Researcher: The target is bacterioferritin from Eubacteriales: MAVTSNHVIYRGYTDSSPYPPIRIQAPNKDYANILMDDLAGPKGEFTAMIMYFYQHNMAGKDSGDYGAVIMRIAIAELHHMDILTAVIRKLGGNPQFRGSSKSNKRYWNANSVSYSQDLCKSLKIALEGENHAIEAYENHIQIIEDPNIKNILTRIVVDEKLHKNYITQMIEKYCT

The starting antibody Fv, numbered sequentially along each chain, is: VH: EVQLVESGGGLIQPGGSLRLSCAASGLSIRNLDIHWVRQAPGKGLEWVSVLNFRGNAYYADSVKGRFTISRNNSKNTLYLQMNSLRAEDTAIYYCARSFVGRFDSWGQGTLVTVSS VL: DIQMTQSPSSVSASVGDRVTITCRASQGIDDELAWYQQKPGKAPQLLIYAADNLESGVPPRFSGSGSGTDFTLTITSLQPEDFASYYCQQSYNEQPWTFGGGTKVEIK

In silico complex, binder last:
């Protein structure tokens, strides 16, 4: 008996515009701490990536392309984590998976992830997560003065708005 | 369900101008990526333009500088302004909504004929 | 621009036949390919997206396969209502998205 296994290789669900260069004006550990929350705070990129990975693996046949697209969104969040870690390192931080010093330096843990298997509930939780991410990045864009970092975060927000748009349309289709 | 209805087609001379409309119902056009796709008589489909949900416009090389895509969110309507029309622009023009790389809703089309 | 080469340009077949239409991209496009059916005088309609996913309401006699550069649409038991033109379309990168030249399926 021959077994052939075909795995889909996904690419991230990202805007087509290029990411800006990874540059900073000067090292700044306060800025690094702000970005640590975006990376691995309880509602940061790591939580989003892992939650979407779970949703991908639990998606049913009745969800259209949700299973595939949510995986592509998870990969986009991994790209954002990669960008954030590069910026944190240049700023003089250590991008361990934990929030800022204000969060008592707790390592990230799976309690941050929702394990809902209901499509509509999962979509609403995903929408809340994307809204939070957009708001958080836009706040950080306002308080960080380095224009290189502002440009990077602004470009990440473009992807988050793309994710929000997809999730919103899925809610309209599958949730009454 | 998204429904799209095109209008504004007709006969025009080369060098003329024409504005097509695409009226949407069922969903707010503000959240949609809507394209124009055309089909010359007896020919295949050709992508023309898109206005995405963020308001960015893109055009096929064959129409850049001559065509402008826009929308009026309060009227839930997309437009294609076509200037400097050529015989090669003769086609049925469809508006179509894209969702994750595919055209899942189409209008019925409006015919544009460019001839002397 | 990514060119989509579709073959054959036309095919004549009988009811019940298996019909295969192919589409080749000028570069790799992963699974970012859709198939459309267009009946005479009508707008195109989506059949298959992401290479092999059947759109809701499309009969199971339609199937898609392929990845990378080579893609196939198959109709396993041709019916009279399948008389139409068929188009592939890629959405791999930023615009322009492009269509294949089309395949006209004629029922004997």

Modeller: All structures and outcomes here are computed predictions, with no experimental check.

Researcher: Heavy-chain F53 rests against target residues K161, L162 and N165. What does F53L do?

Modeller: Predicted binding is greatly reduced, and the mutant has no reliable placement on the target. Branched leucine may fit this helical surface less well than a flat ring. The starting design remains the parent sequence.

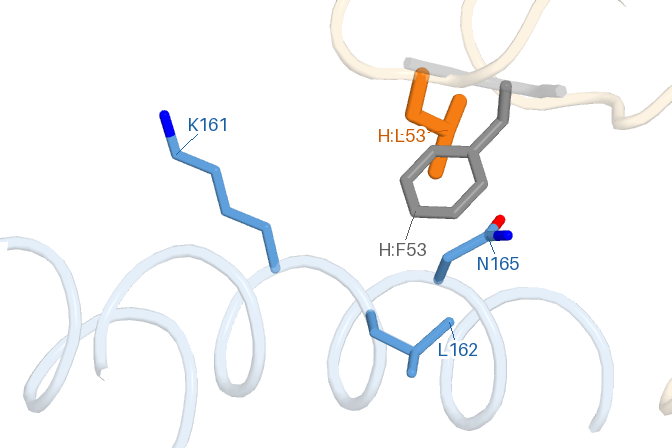
Heavy-chain F53L beside target K161, L162 and N165, with the old side chain gray, the new one orange and target residues blue. In every panel, a dashed line is a polar contact in that particular model; only those that persist from model to model count as bonds in the text.

Researcher: Heavy-chain N31 makes backbone hydrogen bonds to target N165 and Q169, while heavy-chain R54 forms a salt bridge with target D15. What about N31L with R54Q?

Modeller: The pair is predicted to improve binding and enters the parent sequence. L31 keeps the backbone bonds and adds packing against target T168, while Q54 gives up the salt bridge and only grazes target V158 and K161. Heavy-chain L27 now meets target E172, but light-chain E32 loses its bridge to target R72, and light-chain Y92 its packing on target R11. Extra packing along the helix may outweigh the losses, though neither substitution can be credited alone.

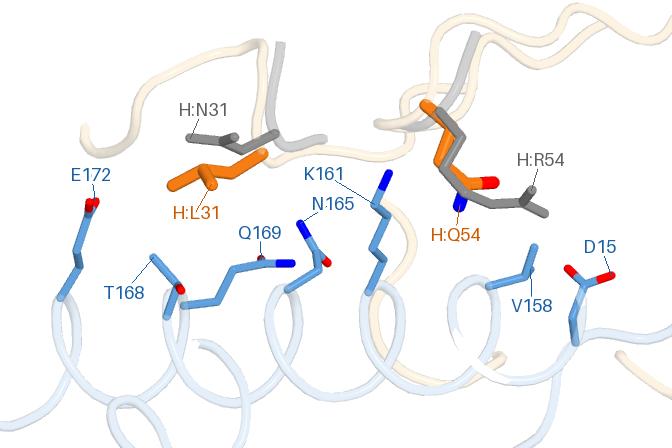
Heavy-chain N31L and R54Q with target D15, V158, K161, N165, T168, Q169 and E172.

Researcher: Heavy-chain F99, in CDR-H3, lies against target Y166 and Q169. How does F99S fare?

Modeller: The calculation strongly disfavors it and yields no trustworthy complex. Small, polar serine probably cannot cover the surface that the ring does.

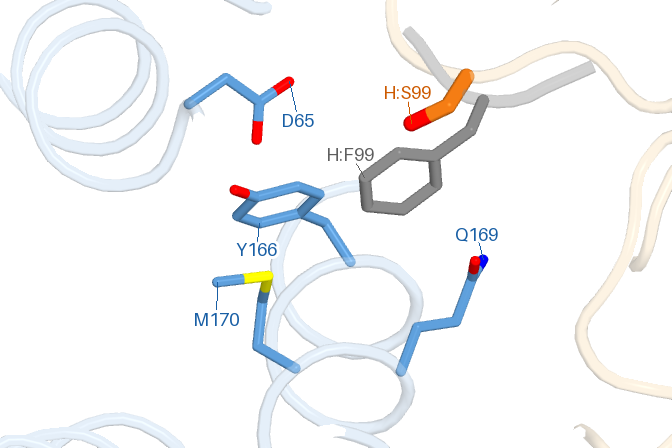
Heavy-chain F99S near target D65, Y166, Q169 and M170.

Researcher: In the current parent sequence, heavy-chain F53 still touches target K161, L162 and N165. What does F53L do in this background?

Modeller: It is again expected to be a much weaker binder, with no dependable pose. Hydrophobic character alone seems insufficient here.

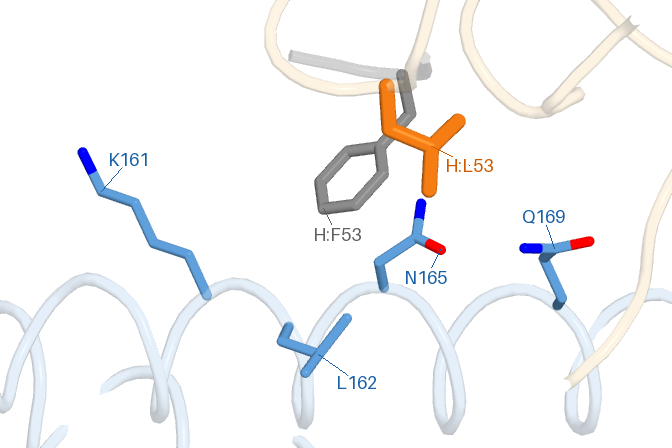
Heavy-chain F53L overlaid on the parent pose, with target K161, L162, N165 and Q169.

Researcher: Light-chain W97, in CDR-L3, has no consistent contact with the target. What happens with W97F?

Modeller: Predicted binding is improved, so the substitution is carried forward. F97 makes no steady target contact either, but light-chain Y92 regains its packing against target R11. The smaller ring may act indirectly, letting the loop settle differently.

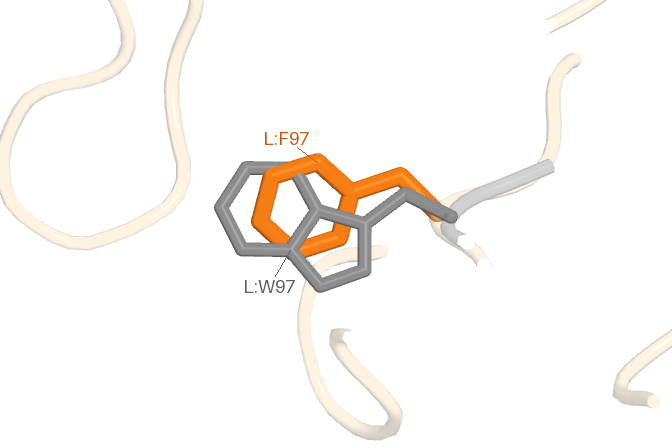
Light-chain W97F, with no target residue near enough to draw.

Researcher: Heavy-chain F99 now contacts target Y166, Q169 and M170, and heavy-chain R102 forms a salt bridge with target D65. What about F99L plus R102E?

Modeller: Together they are predicted to impair binding severely, and the antibody cannot be placed with confidence. Losing the ring and bringing a negative charge near target D65 could both hurt, but this mutant does not separate them.

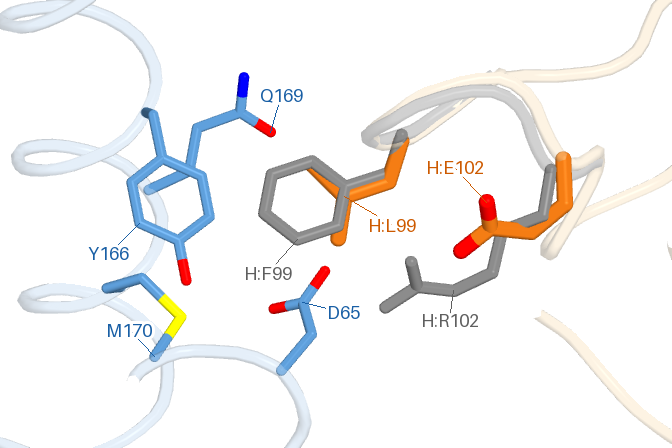
Heavy-chain F99L and R102E overlaid on the parent pose, with target D65, Y166, Q169 and M170.

Researcher: Light-chain D30, in CDR-L1, only brushes target R11 at this point. How does D30L compare?

Modeller: This mutant is expected to be a stronger binder and becomes the parent sequence. L30 nestles against target I9 and R11. Leucine plausibly suits this loop because the isoleucine and the arginine's carbon stem offer nonpolar surface.

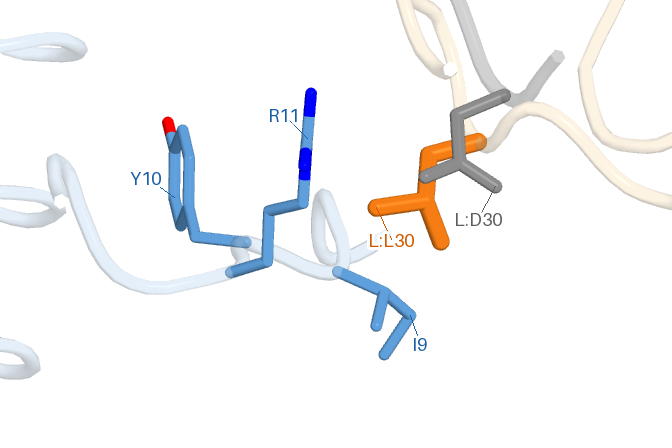
Light-chain D30L beside target I9, Y10 and R11.

Researcher: Light-chain Y92 leans on target R11 and makes a backbone hydrogen bond to it. What does Y92E give?

Modeller: Predicted binding is reduced. E92 holds no stable target contact, despite its charge being opposite to arginine's. Light-chain L30 also loses target I9, and light-chain Q95 its hydrogen bond to target S16. Packing may matter more here than charge pairing.

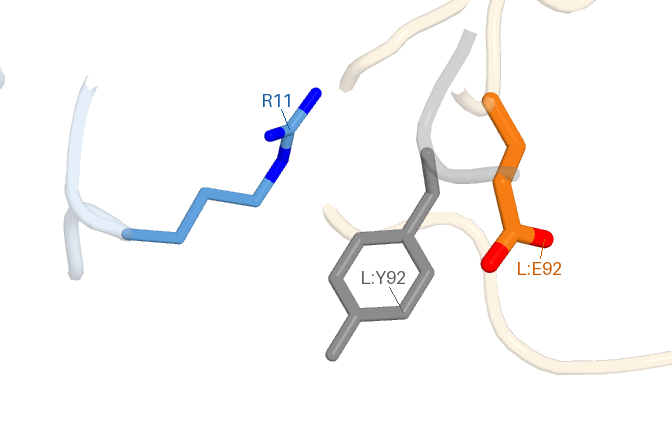
Light-chain Y92E with target R11.

Researcher: Heavy-chain L31 bonds through its backbone to target N165 and Q169, and heavy-chain F99 sits against target Y166 and Q169. What about L31H with F99K?

Modeller: The combination is heavily disfavored by the calculation, and no convincing pose emerges. Losing F99 is a plausible cause, given F99S, but the histidine's share is unknown.

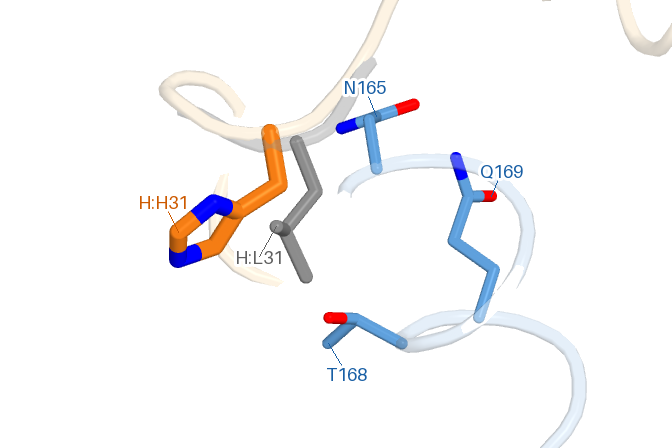
Heavy-chain L31H overlaid on the parent pose, with target N165, T168 and Q169.

Researcher: Heavy-chain F53 covers target K161, L162 and N165, while light-chain L30 touches target I9 and R11. How do F53W and L30I do together?

Modeller: They are predicted to impair binding. W53 keeps the same partners, but I30 reaches only target R11, and the bond from light-chain Q95 to target S16 disappears. Heavy-chain L31 and F99 gain packing on target Q169 and M170, respectively. Either the bulkier ring or isoleucine's different branching could be responsible.

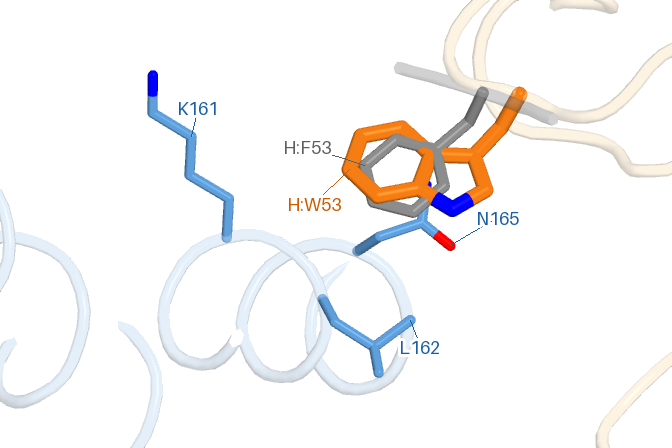
Heavy-chain F53W beside target K161, L162 and N165.

Researcher: Heavy-chain R102 pairs with target D65. What is the effect of R102F?

Modeller: A weaker binder is expected. F102 finds no steady target partner, heavy-chain F53 loses target K161, and light-chain Q95 loses target S16. Heavy-chain F99 gains target M170, and light-chain D31 packs against target V8 and bridges to target R72. These gains apparently fail to offset the losses, notably the salt bridge to target D65.

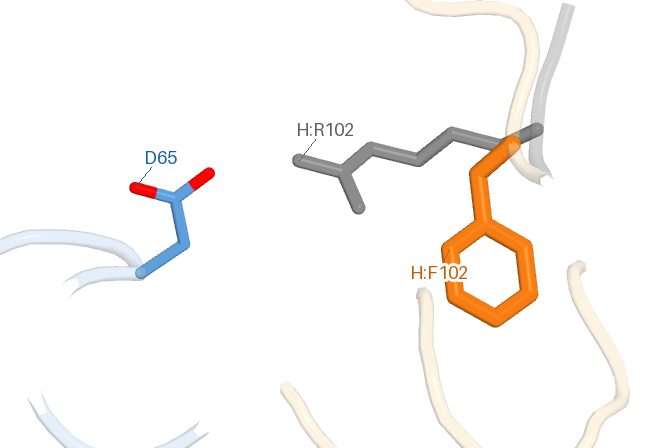
Heavy-chain R102F with target D65.

Researcher: And F53N, where heavy-chain F53 meets target K161, L162 and N165?

Modeller: Predicted binding is reduced. N53 retains only target N165, suggesting that it is too small to span the patch. The contacts do not explain why asparagine keeps a pose when leucine does not.

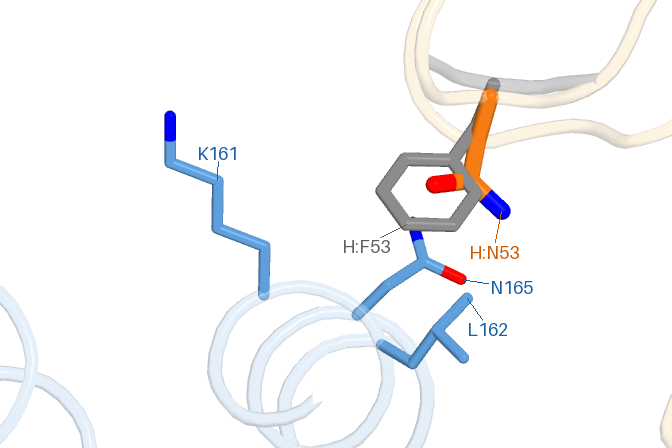
Heavy-chain F53N near target K161, L162 and N165.

Researcher: Heavy-chain F99 presses against target Y166 and Q169. What does F99P do?

Modeller: Predicted binding falls sharply, leaving no reliable arrangement of the complex. As with serine, the missing aromatic ring is the likely reason, and proline may also distort the loop.

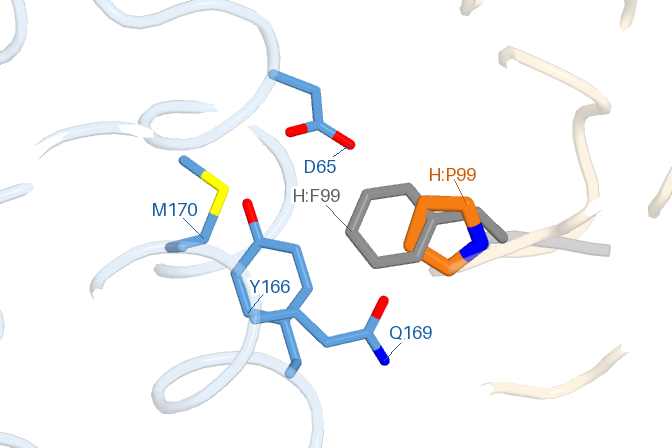
Heavy-chain F99P with target D65, Y166, Q169 and M170.

Researcher: Light-chain Y92 has its packing and backbone bond with target R11. What about Y92R?

Modeller: Predicted binding is essentially unchanged, and the parent sequence keeps tyrosine. R92 still lies against target R11, although this brings like charges close. Alongside Y92E, that suggests a side chain large enough to pack matters more than its charge.

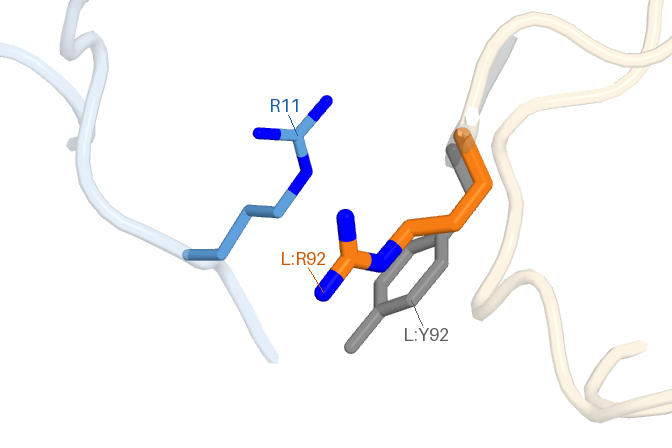
Light-chain Y92R beside target R11.

Researcher: Which design comes out best overall?

Modeller: It carries heavy-chain N31L and R54Q with light-chain D30L and W97F, and its predicted binding is greatly improved over the start: VH: EVQLVESGGGLIQPGGSLRLSCAASGLSIRLLDIHWVRQAPGKGLEWVSVLNFQGNAYYADSVKGRFTISRNNSKNTLYLQMNSLRAEDTAIYYCARSFVGRFDSWGQGTLVTVSS VL: DIQMTQSPSSVSASVGDRVTITCRASQGILDELAWYQQKPGKAPQLLIYAADNLESGVPPRFSGSGSGTDFTLTITSLQPEDFASYYCQQSYNEQPFTFGGGTKVEIK

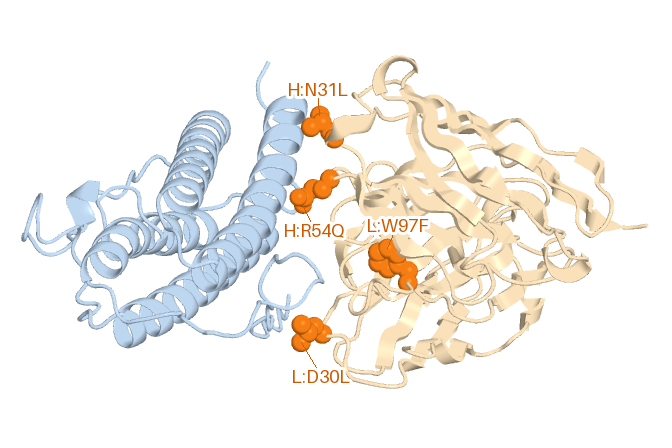
The whole final complex, with the target pale blue, the binder pale orange and side chains that differ from the start as orange spheres.

Researcher: What does this target want from a binder?

Modeller: The predictions favor phenylalanine at heavy-chain 53 and 99, against the target helix from K161 to M170, and arginine at heavy-chain 102, opposite target D65. Heavy-chain L31 and R97 add hydrogen bonds to that helix, and heavy-chain V100 packs against target V69 and Y166, though R97 and V100 are never varied.

At the target loop around I9 and R11, the calculation favors leucine at light-chain 30 and a large side chain at light-chain 92, with light-chain E32 supplying a salt bridge. Away from direct contact, it prefers phenylalanine to tryptophan at light-chain 97.

The predictions argue against replacing either heavy-chain phenylalanine, giving up the pairing with target D65, or placing glutamate at light-chain 92 merely because a target arginine is nearby.